Scientist: The starting design is a 67-residue minibinder against the pilus assembly protein PilF from Idiomarina.

Target: MRAALLLIALALMGCTASSNDPLPVSKDVRLQLGVAYLNKGRLELAKPHLQAAMKRNPRSLNALFALAQWHLAANETDSALSLYQQALSWQPMSGALYNNYAVALCMAGEWEKALGYFDKVRLDTQYPFHTKSQQNRARCEKNKGHYASQP

Starting design: MWSFNNEPFEGYNLLSKLFPKEDRPQIDRARKIVDGLYEKYKDDEKAMEVINAFYKFFELYDVLTED

Predicted complex (target, then binder):
């Protein structure tokens, strides 16, 4: 009895995946799987789900950020930077995009460009994570200093 | 370490909130029912779309509830 009720509930959630769902769950279950596997460090399991999510919704910042973070985790920094650069052409004044791009730039050793994009985050006055972004900026300056001091 | 803005993913663990780890025996029973449906309807394309949606939700539940 209860297992059948669970299947009915799951079918209601799954059957409405292509429609407006009043639940806070993302409609794209493949994006959810890709992010869940990425968060567990299961990169090869995450990849096909994240690629499918991007194909389904190519201008989704959610999918783009997840796939870019997958590339960073796979040590494919140039691919992550390319995705962020693509998003800049159609998502102006996004503090989230500026912060995430700046982090990837810093990981790539593009120190001055990264610091410039961290400074752009404050242009989005609706962005709620300015303190976390400033911590990222401070880390990037520290990393720049350590690189400059290496023999 | 780095703080990426990942707030777009906030809803992804709702399934584990609706069916916490204590419900694993019920999820396992539901999985067995779907396995039976798969064996019965595996040549029916429309039925398999629904069955595969169930398998995707079971997979997500497993990932979200693993330690």
């Amino acid at each position: 009895m209860r297992a059948a009720l669970l299947l009915i509930a799951l079918a209601l959630m799954g059957c409405t995946a292509s429609s407006n769902d009043p639940l806070p769950v993302s409609k794209d279950v493949r994006l959810q799987l890709g992010v869940a596997y990425l968060n567990k460090g299961r990169l090869e399991l995450a990849k096909p789900h994240l690629q499918a999510a991007m194909k389904r919704n190519p201008r989704s910042l959610n999918a783009l950020f997840a796939l870019a973070q997958w590339h960073l985790a796979a040590n494919e920094t140039d691919s992550a930077l390319s995705l962020y650069q693509q998003a800049l052409s159609w998502q102006p004044m996004s503090g989230a995009l500026y912060n995430n791009y700046a982090v990837a730039l810093c990981m790539a050793g593009e120190w001055e460009k990264a610091l410039g994009y961290f400074d752009k985050v404050r242009l989005d006055t609706q962005y709620p994570f300015h303190t976390k972004s400033q911590q990222n900026r401070a880390r990037c300056e520290k990393n720049k200093g350590h690189y400059a001091s290496q023999p | 370490m780095w703080s990426f803005n990942n707030e777009p993913f906030e809803g992804y663990n709702l399934l584990s909130k609706l069916f916490p780890k204590e419900d694993r025996p019920q999820i396992d029973r539901a999985r067995k029912i779907v396995d039976g449906l798969y064996e019965k309807y595996k040549d029916d394309e429309k039925a398999m779309e629904v069955i595969n949606a169930f398998y995707k939700f079971f997979e997500l539940y497993d990932v979200l509830t693993e330690d």

How does it sit?

Colleague: All structures and binding changes here are computed, not measured. The binder's opening loop lays W2 and F4 against a patch around target V103, while its backbone hydrogen bonds to target N99, N100 and N136. Its first and third helices meet the target helix bearing Q32, L33 and V35, and its second lies near the target's N-terminus.

Scientist: What does P8V do in the binder's first helix?

Colleague: It is predicted to strengthen binding, and this mutant becomes the working design. Proline touches only target N62, whereas valine also reaches L31 and V35. Binder F9 gains target L38 and N39, and binder L15 gains target Q32. Broader nonpolar contact may help in this pose.

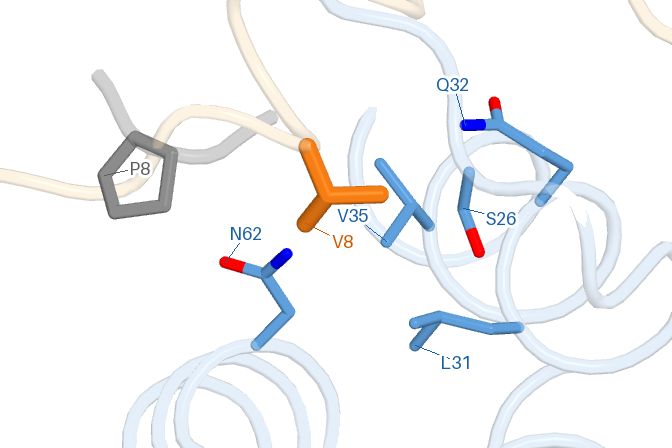
P8V near target L31, V35 and N62, with the old side chain gray, the new one orange and target residues blue. Each close-up shows one of several predicted models, with close polar atoms joined by dashes; a bond that most other predictions lack is treated as absent in the text.

Scientist: And F19W, in the loop after that helix?

Colleague: Predicted affinity is far lower, so F19 stays. Phenylalanine rests against target L6 and L10, but tryptophan finds no stable partner, and binder N5 loses a hydrogen bond to target Y127. The larger ring probably fits poorly beside those leucines.

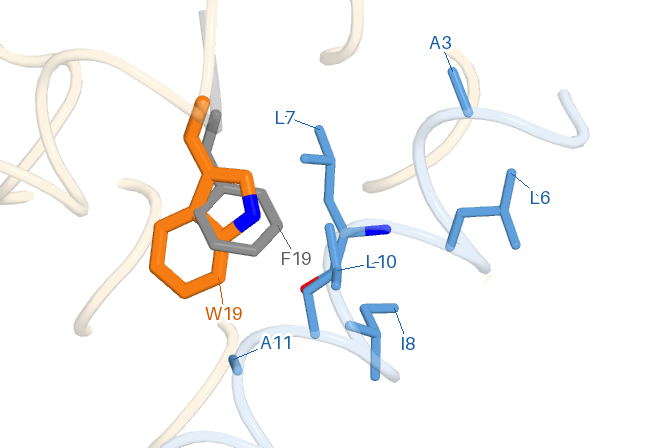
F19W with target L6, L7 and L10.

Scientist: What about K56Y, in the third helix?

Colleague: This mutant is predicted to bind better, making P8V/K56Y the working design. Tyrosine keeps lysine's contacts with target V29, R30 and L33 and adds H49. Binder V63 and E66 also settle against target K40. A broad ring plausibly covers this partly nonpolar patch better, and it removes a positive charge near target R30.

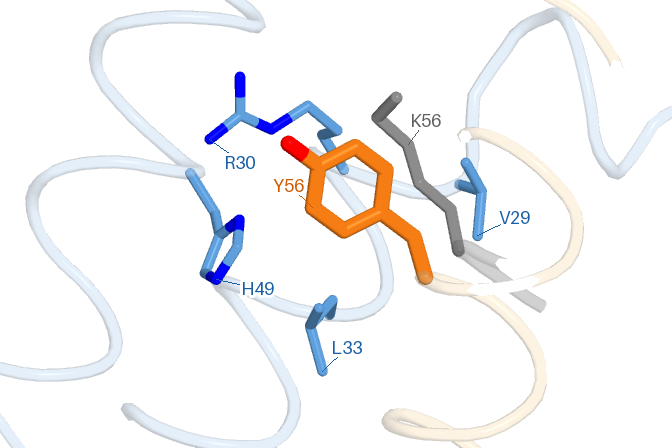
K56Y with target V29, R30, L33 and H49.

Scientist: How does F4L fare in the opening loop?

Colleague: Predicted binding is essentially unchanged, and F4 is kept. Leucine gives up target L72 but still meets Q69, N100 and V103, which suggests that a smaller hydrophobic side chain is enough here.

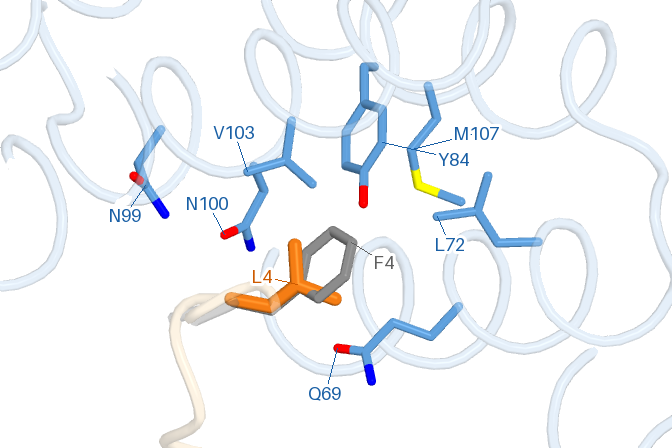
F4L among target Q69, L72, N100 and V103.

Scientist: What happens with L60K, in the third helix?

Colleague: It is expected to be a much weaker binder, so L60 remains. Leucine lies against target Q32 and L33. The mutant cannot be placed reliably on the target, so its contacts are unknown, though burying a charge there would probably be costly.

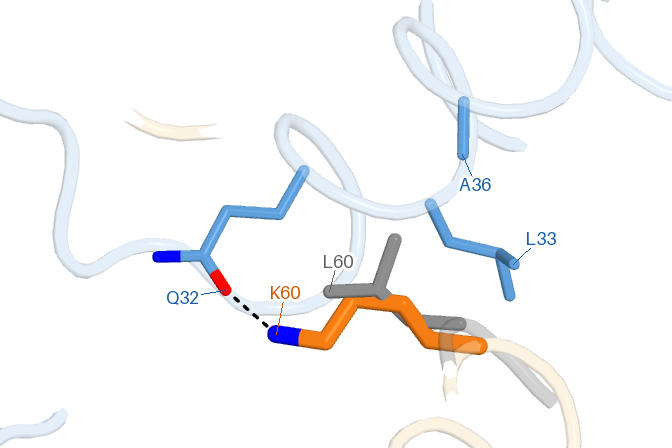
L60K with target Q32, L33 and A36.

Scientist: And Y56G, one helical turn earlier?

Colleague: That scores below the working design and is dropped. Tyrosine spans target V29, R30, L33 and H49, while glycine only grazes V29 and L33. Binder V63 also loses target K40. Removing the ring likely leaves the patch uncovered, and glycine may loosen the helix.

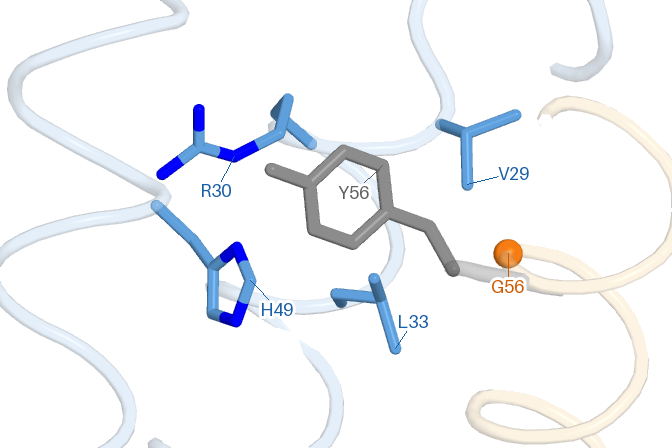
Y56G beside target V29, R30, L33 and H49.

Scientist: What does F54D do in the same helix?

Colleague: Predicted affinity stays about level, and F54 is retained. Phenylalanine touches just target A11, and aspartate makes no lasting contact. That small contact apparently contributes little in this design.

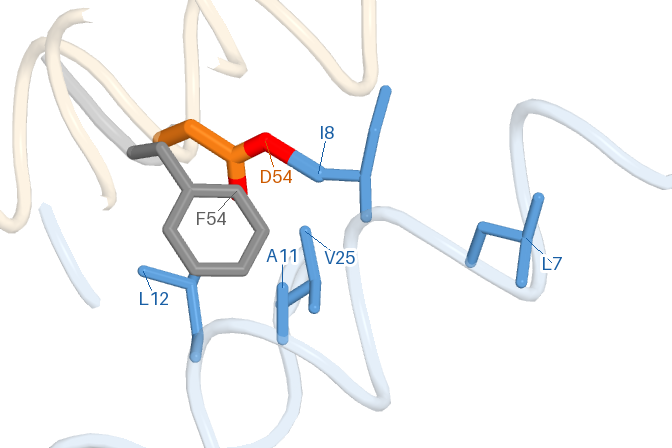
F54D near target L7, A11 and L12.

Scientist: How about L60S?

Colleague: It is predicted to weaken binding sharply, and leucine stays. Serine merely brushes target V29, Q32 and L33, and binder L15 comes away from target Q32. With both a long charged residue and a small polar one faring badly, the position seems to need nonpolar bulk.

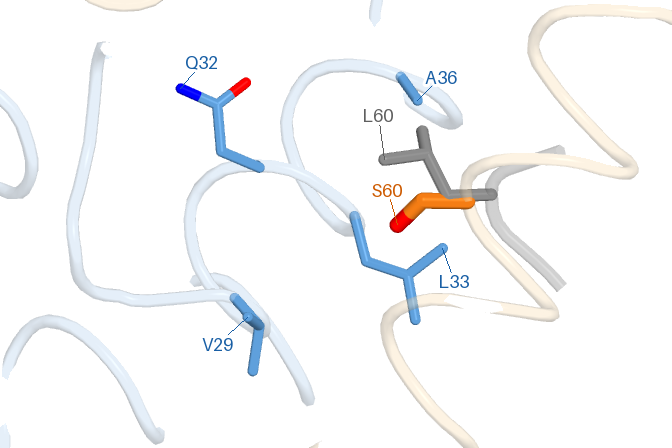
L60S with target V29, Q32, L33 and A36.

Scientist: What is the outcome for Y56N?

Colleague: The mutant is predicted to bind worse and is set aside. Of tyrosine's partners, asparagine holds only target L33. Its short amide probably cannot span the surface the ring covers.

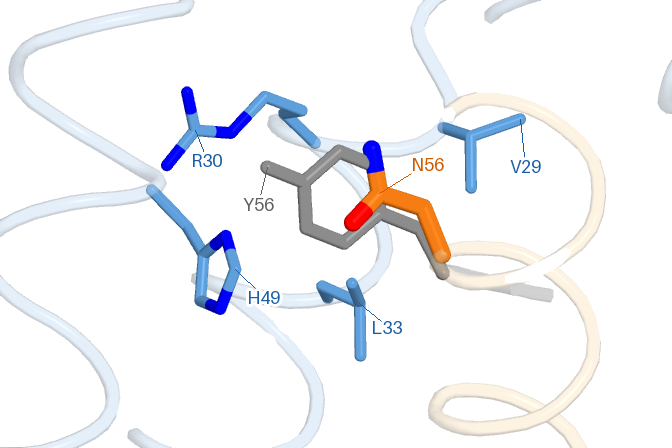
Y56N near target V29, R30, L33 and H49.

Scientist: And Y56Q?

Colleague: Predicted affinity is lower here too, so Y56 stays. Glutamine keeps only target V29, and binder V63 and E66 lose their packing against target K40. A longer amide appears to be no substitute for the flat aromatic face.

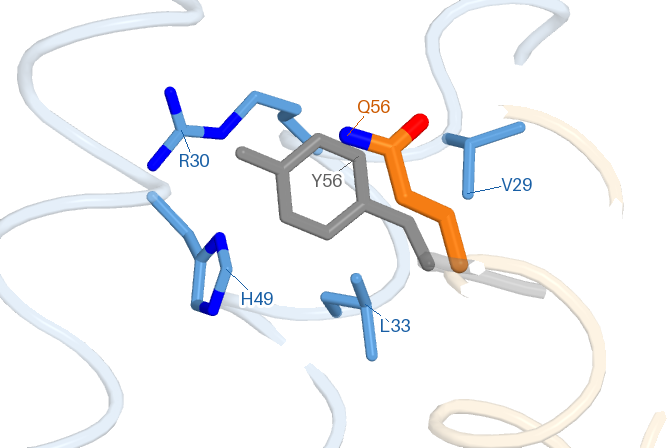
Y56Q with target V29, R30, L33 and H49.

Scientist: What happens with V8P, which restores the starting residue?

Colleague: It scores about level with the working design, which keeps valine. Proline again touches only target N62, losing L31 and V35, and binder F9 and Y12 lose target N39. Those losses don't explain a tie. The pose shifts and Y56 is now present, so valine's earlier advantage may depend on context.

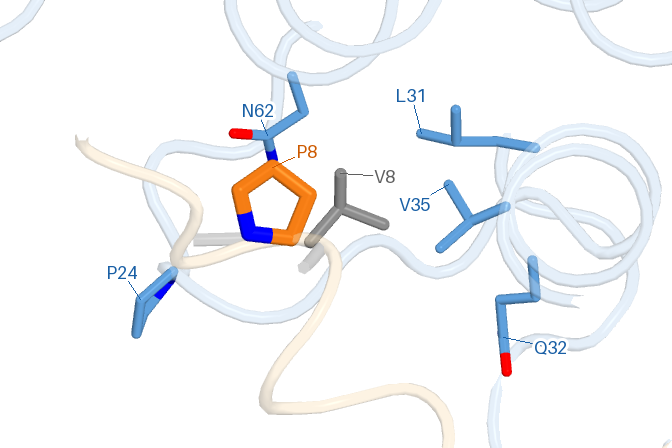
V8P beside target L31, V35 and N62.

Scientist: What about E66I, in the binder's tail?

Colleague: It is expected to be a weaker binder, so E66 remains. Glutamate lies against target K40 and forms a salt bridge with R42. Isoleucine has only a backbone hydrogen bond to K40. Binder Y56 gains a hydrogen bond to target R30, but the lost charge pair probably matters more.

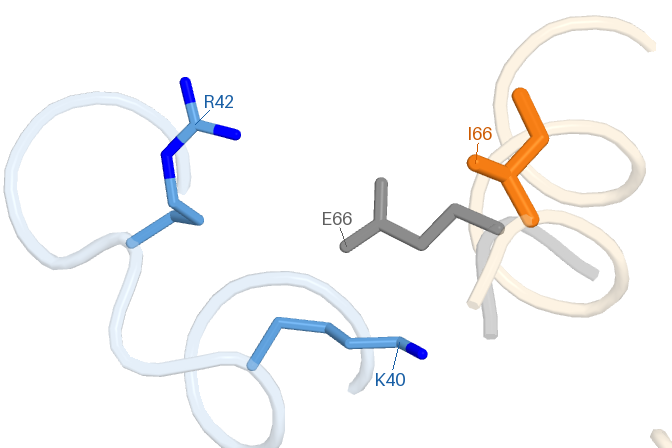
E66I with target K40 and R42.

Scientist: And P20K, in the loop between the first two helices?

Colleague: Predicted affinity is higher, and the working design becomes P8V/P20K/K56Y. Proline has no persistent target contact, lysine only skims target R2, and binder E66 loses its packing against target K40. These contacts don't explain the gain, although replacing proline might let the loop relax.

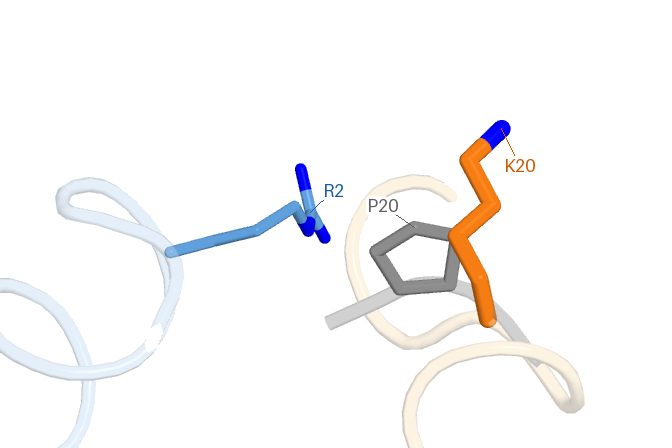
P20K with target R2.

Scientist: How does Y12F fare in the first helix?

Colleague: It is predicted to bind worse, so Y12 is kept. Phenylalanine retains target A36 and N39 and even adds V35, leaving the decline unexplained by contacts. Tyrosine's hydroxyl may suit a partly polar environment.

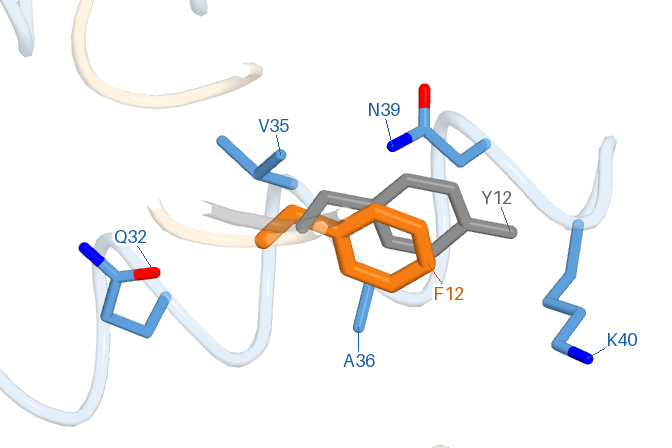
Y12F near target V35, A36 and N39.

Scientist: What does G11P do next door?

Colleague: The mutation is predicted to weaken binding and is not kept. Glycine makes a backbone-to-backbone hydrogen bond with target P24, while proline has only a glancing contact with target Q32. Binder E7 gains target F129, but binder V8 loses target L31 and V35, and binder N5 loses F129. Proline lacks a backbone amide hydrogen and adds bulk, either of which could spoil that close approach.

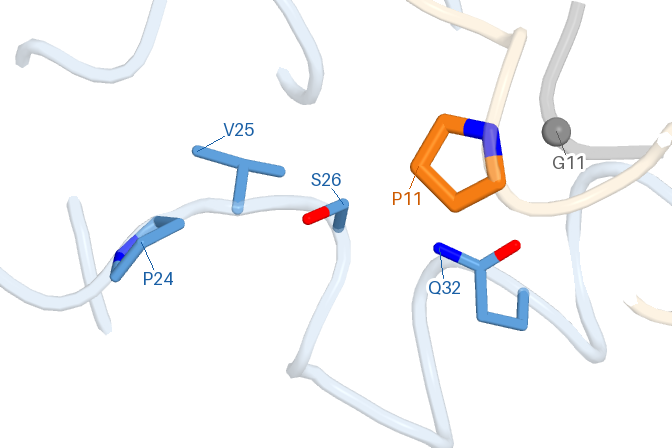
G11P with target P24, V25, S26 and Q32.

Scientist: And N6K, in the opening loop?

Colleague: This mutant scores below the working design, so N6 stays. Asparagine lightly touches target N62, F65, A66 and Q69, and lysine holds none of them. Binder N5 also loses target Y127 and F129, and binder V8 loses target V35. The long, charged side chain may unsettle its neighbors.

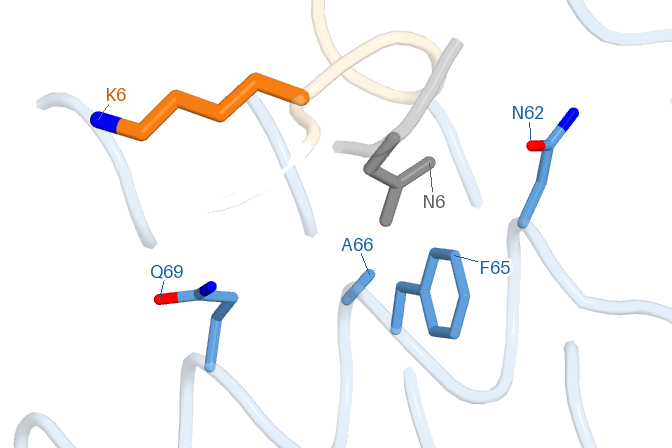
N6K near target N62, F65, A66 and Q69.

Scientist: Which design is best overall?

Colleague: P8V/P20K/K56Y, which has a confidently modelled interface and is predicted to bind far better than the start.

Final design: MWSFNNEVFEGYNLLSKLFKKEDRPQIDRARKIVDGLYEKYKDDEKAMEVINAFYYFFELYDVLTED

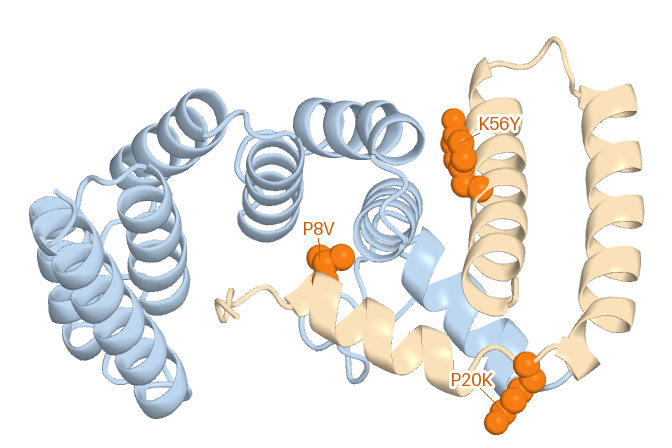
The whole final complex, with the target pale blue, the binder pale orange and the side chains of P8V/P20K/K56Y as orange spheres.

Scientist: So what does this target want from a binder?

Colleague: The predictions favor broad nonpolar coverage around target V29 and L33. That means leucine at binder position 60 rather than lysine or serine, and tyrosine at 56 rather than lysine, glycine or an amide. Elsewhere on the binder, they favor glycine at 11 for backbone pairing, tyrosine at 12, asparagine over lysine at 6, lysine over proline at 20, and glutamate at 66 facing target R42. Enlarging binder F19 to tryptophan is strongly disfavored.

Binder position 4 accepts phenylalanine or leucine, 54 tolerates aspartate in the design where it is tried, and valine at 8 helps in only one of two comparisons. Binder W2 and F9 and the opening loop's backbone bonds also carry much of the modelled interface, though no mutant isolates their contribution.